A minibinder and its variants against adenylyl-sulfate kinase

Adenylyl-sulfate kinase is the enzyme that phosphorylates adenosine 5′-phosphosulfate during sulfate activation. The site considered here is built from helices and loops, and it combines a patch of valine and leucine side chains with several acidic residues and a stretch carrying lysine and arginine.

Target sequence: MLVSLSGLPGVGKTTLARKLAALTPAVHLRVDSVETALKRSILCIHPAEDAGYLALAAIAEDNLLLGLDVIADTVNPVGVSRELWTKTASNGAAHLLNVEVICSDKALHRKRVETRVSDINGLVVPNWHKVSKRTFEPWQCDRLIVDTALNSVDECAIMIAKEMDRLRFVAQ

Starting binder sequence: GEREELTRKVEALTRAVEEAAKNPLTPKQAVYFLQEVTRLRQKAVELGDRENAEILREVRRMVFEGYDEPDPDYNIFQ

Folding the sequences together gives this model.
Amino acid sequence: MLVSLSGLPGVGKTTLARKLAALTPAVHLRVDSVETALKRSILCIHPAEDAGYLALAAIAEDNLLLGLDVIADTVNPVGVSRELWTKTASNGAAHLLNVEVICSDKALHRKRVETRVSDINGLVVPNWHKVSKRTFEPWQCDRLIVDTALNSVDECAIMIAKEMDRLRFVAQ
Amino acid sequence: GEREELTRKVEALTRAVEEAAKNPLTPKQAVYFLQEVTRLRQKAVELGDRENAEILREVRRMVFEGYDEPDPDYNIFQ
């Protein structure tokens, strides 16, 4: 199964993805890791555009074809990126679960963005001004919505894991 | 076939960008055009259509020239 995360920086996507990956287990694919590596490469790729997403999609497909669950941990803000995950799940012969991760408490979200320390060497985290102005297209299709302002990250991970199990059972 | 349909879409996108860029592009216009460029370029690469893939790189440059984004890290995927 492919779990496609979608959410602004600072909503808790990566913390949630790590907990979910440990719980299922699943392969955690983080676009920030790939894009930071591309920037540091001799090709000095920056901005990455769709390059990190395409690299993640290729790795995801390989793992899905092995029967492994995969979590795509990206902002996923626009239709073209969301279409990529749909194609990836199809190519991997896997179900797709779209999860929109939000933080409905704006003050909490701002605090998280402003106090975030990157665990990736060389990654520059966006400030609140950049996060608050980022284009994030409304979702047009079904997705599970989890709100890290209303539930703990552990509770959100359990909600996602339950939906994954439901989708596997229905496919029988 | 598919290459001819791709060429028609690339030509239509090029004209739309040229017309819209007669005035400074809004952020919404820029995001829309960059998504279309990305979508069509991915199809061009899939089909081995080097000519349209290169035209789309030029169309991308036209969008950035019409939209004066001061952030050098700008990326619709972030």

The binder has 78 residues. Its second helix lies against target Val78, Val80 and Thr135, its third helix reaches target Glu49, and its C-terminal loop meets target His46, Tyr53, Lys130 and Arg134. Every structure and every verdict on binding here comes from computation, not measurement. Each round makes one or two substitutions in the running best, the most favorably ranked design up to that point.

Round 1. Binder Asp73, a loop residue that rests against target His46 and hydrogen-bonds to it, is changed to Asn. The substitution is a predicted loss for binding, and the starting design remains the running best. The variant cannot be placed on the target with confidence, so its contacts are unknown. Because Asn keeps the size of Asp but lacks its charge, the carboxylate may be what suits the histidine.

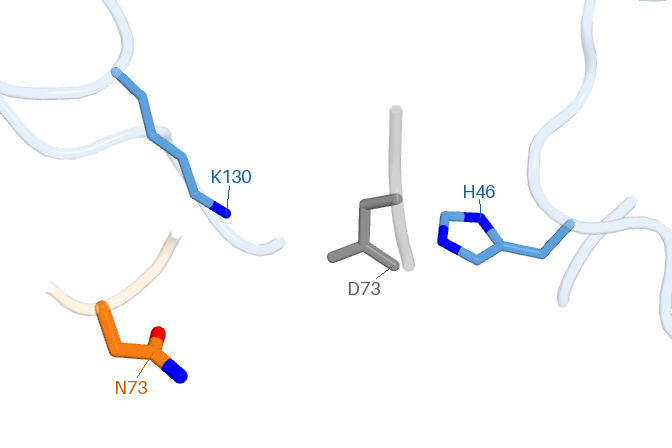
Binder Asp73 to Asn, overlaid on the earlier design's pose, with the old side chain in gray, the new one in orange, and target His46 and Lys130 in blue. Only one of the repeated predictions is pictured each time, with dashes for its possible hydrogen bonds; the text follows the consensus of the predictions, so the two can differ.

Round 2. Pro27 to Gln alters a position in the binder's second helix that has no consistent contact with the target. The variant is predicted to be a far stronger binder than the running best, and Gln27 is carried forward. The new side chain only grazes target Lys133 and Thr135, which hardly accounts for so large a gain. Removing proline restores a backbone NH and relaxes a conformational constraint, which may help this part of the helix settle against the target.

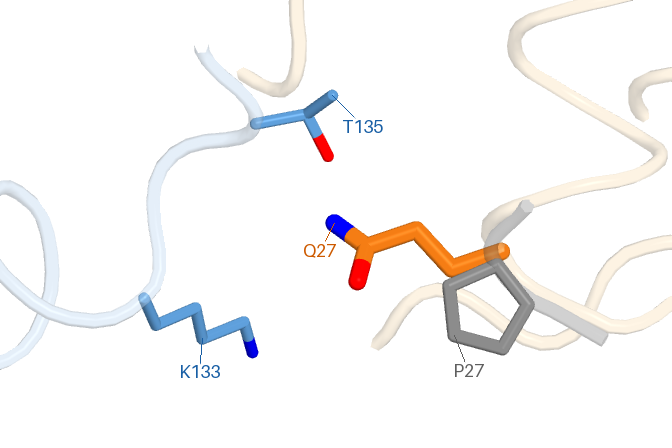
Binder Pro27 to Gln, beside target Lys133 and Thr135.

Round 3. One helical turn along, binder Val31, which sits against target Thr135, becomes Met. Modelled binding trails that of the running best by a wide margin, and Val31 stays. Methionine still lies against Thr135, so the contacts do not explain the loss. Possibly a short, branched side chain fits this space better than a long, flexible one.

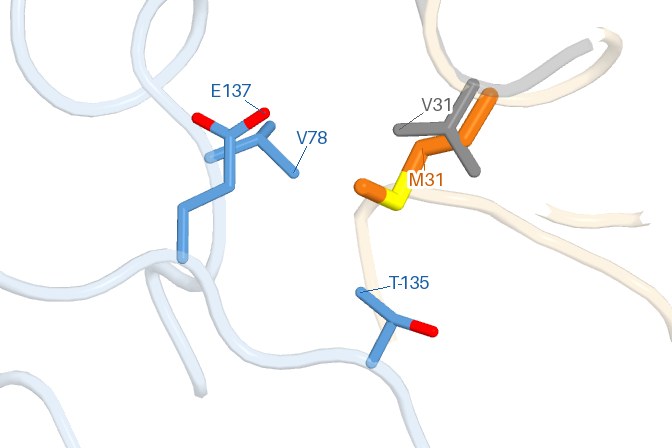
Binder Val31 to Met, with target Val78, Thr135 and Glu137.

Round 4. Asp71 to Glu lengthens a binder loop residue that forms a salt bridge with target Lys130. It is a computed loss for binding and is set aside. Glu71 lacks the salt bridge and merely brushes target His129. With the charge unchanged, the likely cause is geometry: an extra methylene group can carry a carboxylate away from its best position for pairing.

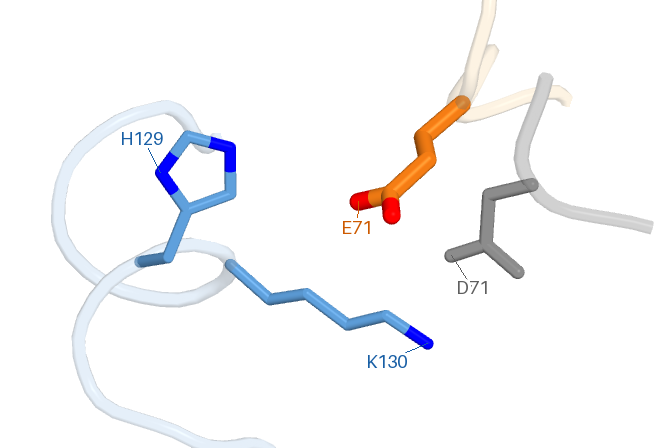
Binder Asp71 to Glu, near target His129 and Lys130.

Round 5. Glu46 to Asp and Phe64 to Lys are made together. Binder Glu46, in the second helix, forms a salt bridge with target Lys87, while Phe64, in the third, has only glancing contact with target Glu49. The double variant is predicted to be a stronger binder than the running best, and both substitutions are kept. Asp46 preserves the bridge to Lys87, and Lys64 forms a new one with Glu49. Placing a cation beside that carboxylate is a plausible source of the gain, but neither substitution is tested alone.

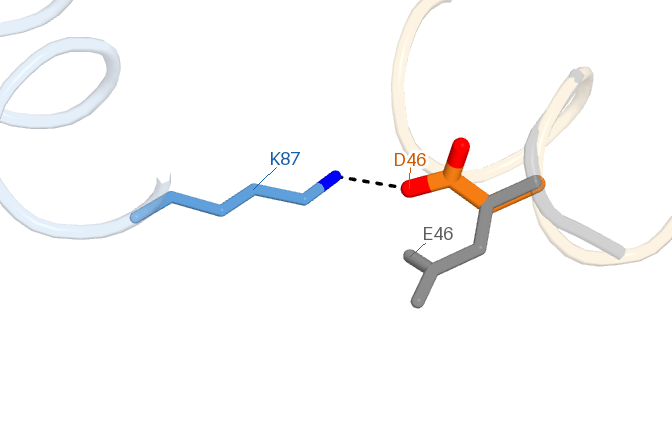
Binder Glu46 to Asp, with target Lys87.

Round 6. Binder Phe77 is changed to His. This loop residue nestles among target Glu49, Asp50, Tyr53, Val80 and Ser81, and its backbone hydrogen-bonds to Tyr53. Predicted binding falls far behind that of the running best, so Phe77 is retained. Histidine keeps the backbone bond and the contacts with Glu49, Asp50 and Tyr53, but loses Val80 and Ser81. The salt bridge from binder Asp71 to target Lys130 also disappears. The smaller, more polar ring probably fills the space less well and may unsettle the rest of the loop.

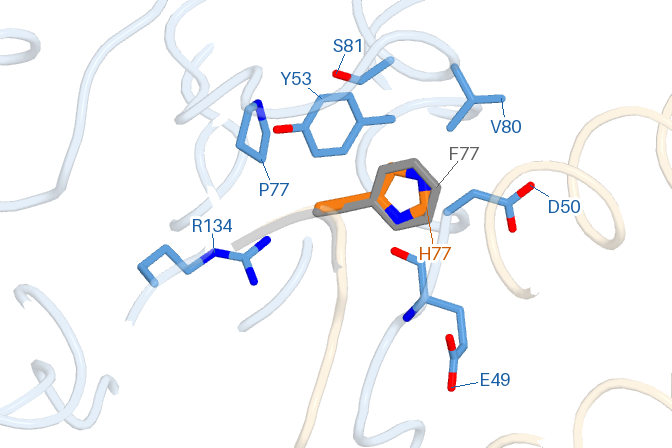
Binder Phe77 to His, among target Glu49, Asp50, Tyr53, Val80 and Ser81.

Round 7. Arg39 to Ala shortens a side chain in the binder's second helix that lies along target Val80 and forms a salt bridge with target Glu83. The substitution is an expected loss for binding and is not kept. Alanine has no bridge and scarcely reaches Val80. Arginine appears to serve both partners, offering its aliphatic stem to the valine and its charged tip to the glutamate.

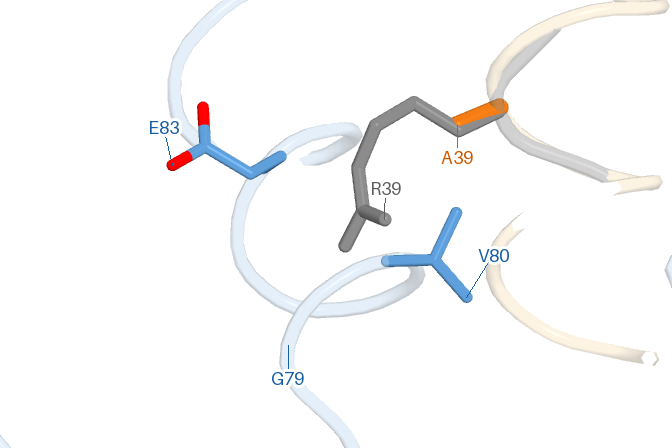
Binder Arg39 to Ala, opposite target Gly79, Val80 and Glu83.

Round 8. Arg39 to His is combined with Asp71 to Glu. In the running best, binder Arg39 touches target Val80 and pairs with Glu83, while binder Asp71 both touches and pairs with target Lys130. The variant is modelled as a far weaker binder, and neither substitution goes forward. His39 hydrogen-bonds to Glu83 but leaves Val80, and Glu71 rests against Lys130 without a salt bridge. Losing charge pairing in both the helix and the loop probably compounds the cost, although the share due to His39 is not isolated.

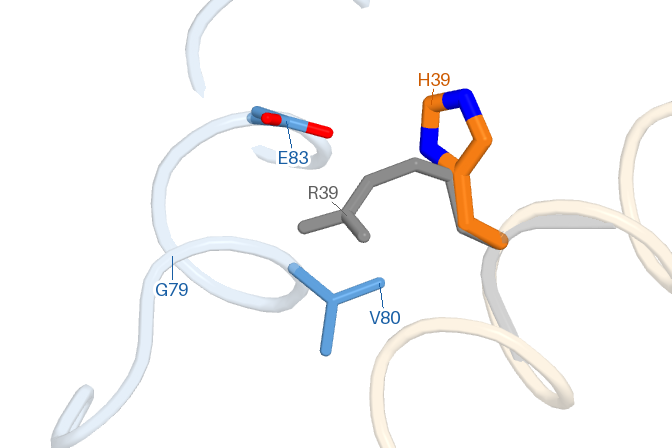
Binder Arg39 to His, with target Gly79, Val80 and Glu83.

Round 9. Binder Gln42, in the second helix, is replaced by Trp. In the running best, the glutamine only skims target Asp50 and Leu54. Computed binding by the variant surpasses that of the running best, and Trp42 is adopted. The indole lies against target Leu54, Val80 and Leu84, and the residue hydrogen-bonds to Asp50. Tryptophan seems suited to this mixed surface because its broad ring can cover a nonpolar patch while its NH serves an acid at the edge.

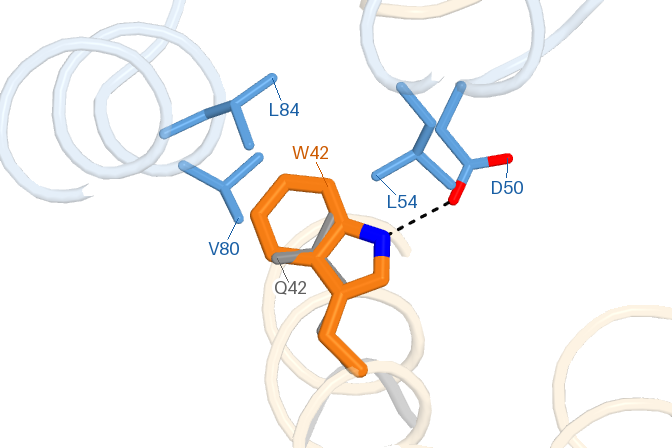
Binder Gln42 to Trp, with target Asp50, Leu54, Val80 and Leu84.

Round 10. Gln35 to Trp and Arg39 to Leu alter adjacent turns of the same binder helix. Gln35 sits against target Val78 and Val80 and hydrogen-bonds to Glu137 and to the backbone of Gly79 and Val80, while Arg39 engages target Val80 and Glu83. The pair is a large predicted loss for binding and is dropped. Trp35 touches target Val78, Thr135 and Glu137 without the hydrogen bonds, and Leu39 keeps only Val80. Elsewhere, binder Tyr32, Trp42 and Asn75 gain contacts as Gln27, Val31 and Thr38 lose them. Nonpolar bulk apparently cannot replace the lost polar bonds, though the cost cannot be divided between the substitutions.

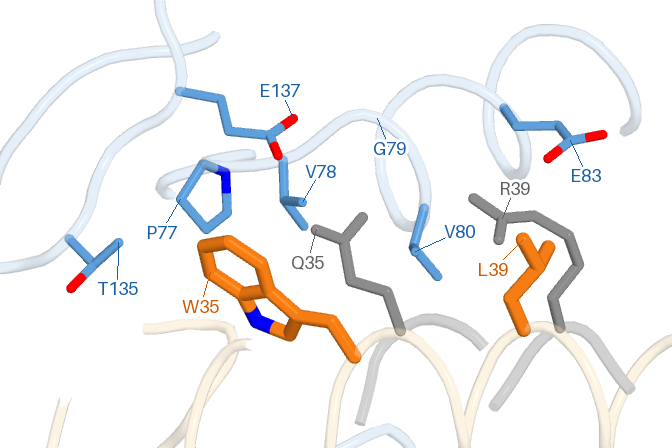
Binder Gln35 to Trp and Arg39 to Leu, with target Val78, Gly79, Val80, Glu83, Thr135 and Glu137.

Round 11. Binder Gln35, with its hydrogen bonds to the target backbone and Glu137, is now changed alone, to Phe. The variant is predicted to be a weaker binder than the running best, and Gln35 stays. The ring contacts target Val78 and Val80 but cannot make the amide's bonds. Binder Gln27 and Val31 lose target Thr135, and binder Thr38 loses Val80, while binder Trp42 and Gln78 add contacts with target Asp50 and Asp32, respectively. Both aromatic replacements suggest that glutamine, as donor and acceptor, holds the helix in register.

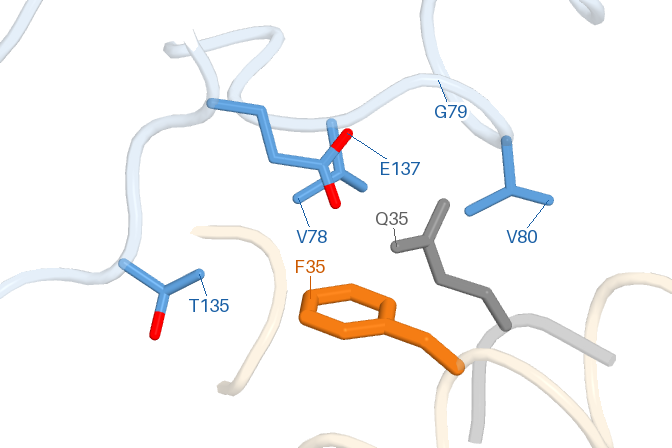
Binder Gln35 to Phe, with target Val78, Gly79, Val80, Thr135 and Glu137.

Round 12. Asn75 to Ser trims a binder loop residue that leans on target Glu49. Modelled binding resembles that of the running best, which is left unchanged. Serine makes the same contact, suggesting that a small polar side chain suffices and the amide is dispensable.

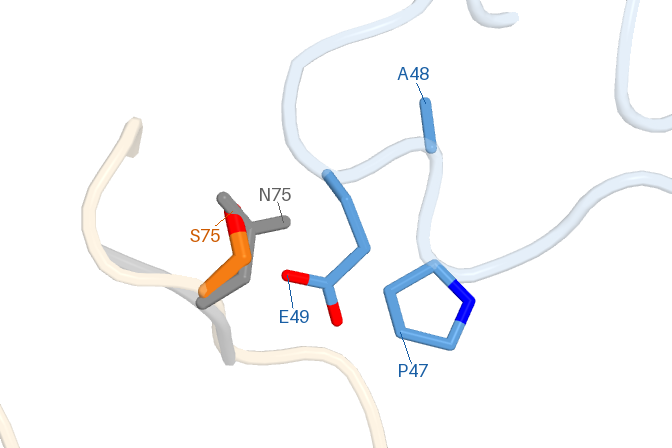
Binder Asn75 to Ser, beside target Pro47, Ala48 and Glu49.

Round 13. The same binder residue, still against target Glu49, becomes Lys. Asn75 to Lys is a computed loss for binding and is not retained. The lysine leaves Glu49 and forms a salt bridge with target Glu35. Binder Tyr74 trades its contact with target Arg134 for a hydrogen bond to Thr135, and the backbone of binder Phe77 gains a bond to Arg134. The long side chain may rearrange the loop at a cost that the new bonds do not repay.

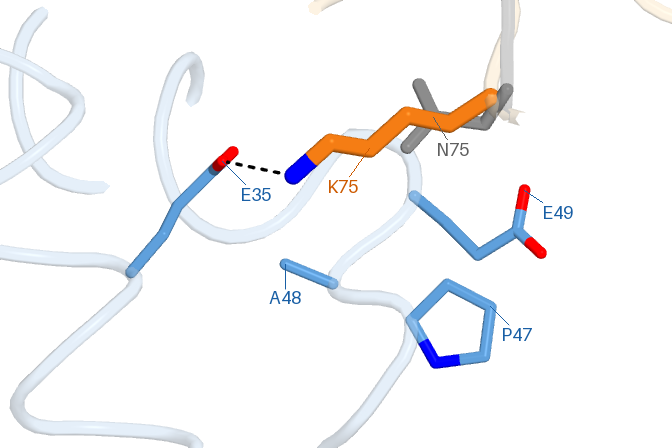
Binder Asn75 to Lys, with target Glu35, Pro47, Ala48 and Glu49.

Round 14. Binder Gln27, which in the present running best hydrogen-bonds to target Thr135, is changed to Glu. The variant is essentially no different from the running best in predicted binding, and Gln27 remains. Glutamate also bonds to Thr135. Amide and acid thus seem interchangeable here, consistent with the earlier gain arising from the removal of proline or from a polar group of this reach.

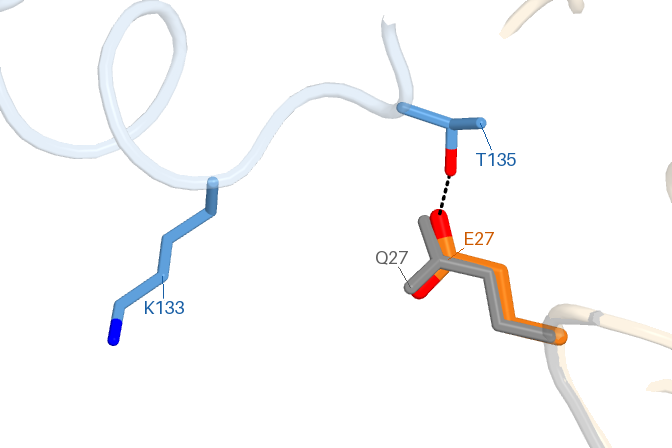
Binder Gln27 to Glu, beside target Lys133 and Thr135.

Round 15. Gln78 to Asn shortens the binder's last residue, which makes only faint contact with target Glu35, Val75, Pro77 and Arg134. Computed binding is close to that of the running best, and the substitution is not adopted. Asn78 rests against Glu35 and hydrogen-bonds to it and to target Asp32. The backbones of binder Ile76 and Asn78 bond to Arg134, and binder Phe77 reaches target Val78. Binder Gln27, Asp71 and Tyr74 meanwhile give up contacts, so the gains and losses may cancel.

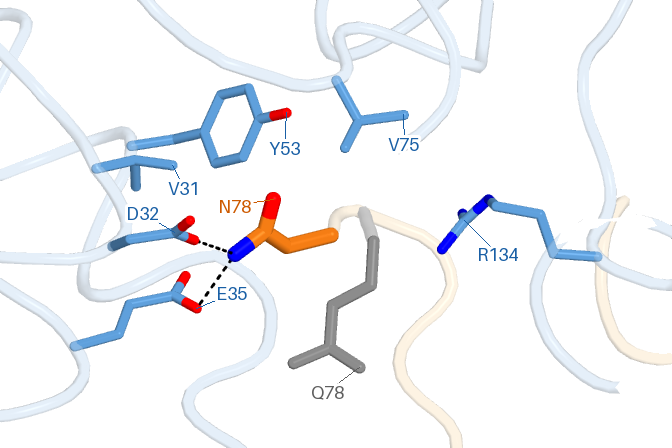
Binder Gln78 to Asn, with target Asp32, Glu35, Val75 and Arg134.

Round 16. Gln78 to Lys puts a positive side chain at the same loosely held end of the binder, near target Glu35 and Arg134. It is predicted to be binding-neutral, and Gln78 stays. Lys78 hydrogen-bonds to Arg134 through its backbone and forms no salt bridge with Glu35. Its charge probably remains in solvent, where it contributes little.

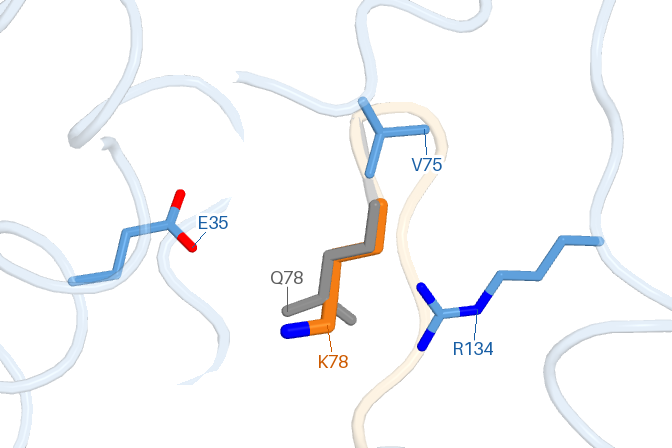
Binder Gln78 to Lys, near target Glu35, Val75 and Arg134.

Round 17. Gln78 to Asp replaces the same lightly engaged binder glutamine with an acid. The variant is expected to bind about as well as the running best, which again stands. Asp78 makes the backbone bond to target Arg134 and brings its carboxylate close to that of target Glu35. A mobile, hydrated chain end may soften the repulsion, which would fit the tolerance of Asn, Lys and Asp alike.

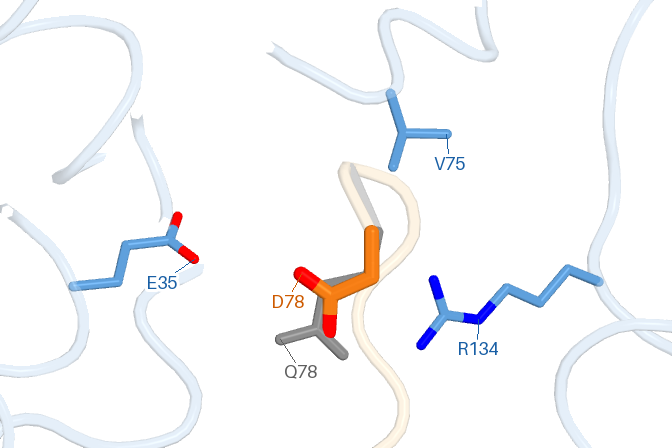
Binder Gln78 to Asp, near target Glu35, Val75 and Arg134.

The best design overall is the variant from round 9, which carries Pro27 to Gln, Gln42 to Trp, Glu46 to Asp and Phe64 to Lys. Its predicted binding is far better than that of the starting design, and its interface is modelled with confidence.

Final binder sequence: GEREELTRKVEALTRAVEEAAKNPLTQKQAVYFLQEVTRLRWKAVDLGDRENAEILREVRRMVKEGYDEPDPDYNIFQ

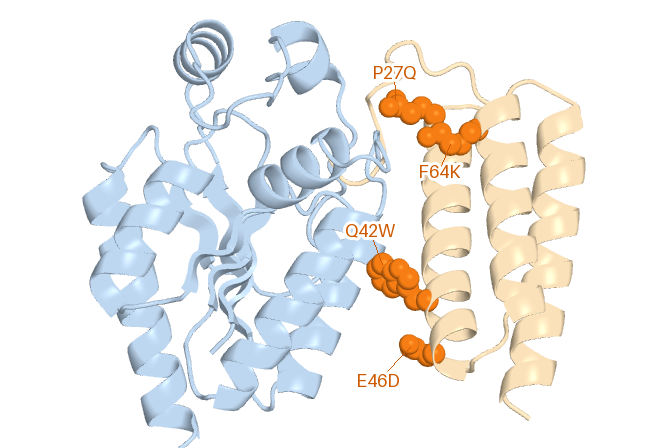
The whole final complex, with the target in pale blue, the binder in pale orange, and the side chains that differ from the start as orange spheres.

Against this target, the predictions favor a binder that covers the nonpolar surface around target Val80 while satisfying the polar groups beside it. On the binder's second helix, that means compact Val at position 31, Gln at 35 to bond to the target backbone and Glu137, Arg at 39 to pair with target Glu83, and Trp at 42 to span target Leu54, Val80 and Leu84. Gln and Glu serve equally at binder position 27. Lys64, which joins binder Arg60 at target Glu49, is favored together with Asp46, their separate effects being unknown. In the binder's loop, the predictions favor Phe at 77 and Asp at both 71 and 73, facing target Lys130 and His46. Position 75 accepts Asn or Ser, and position 78 is indifferent to the side chains tried.

The binder residues that the predictions disfavor are Pro at 27, Met at 31, aromatic rings at 35, side chains that give up the salt bridge at 39, Glu at 71, Asn at 73, Lys at 75 and His at 77. Added bulk appears to help where it covers nonpolar surface and supplies a hydrogen bond, and to hurt where it displaces well-placed polar groups.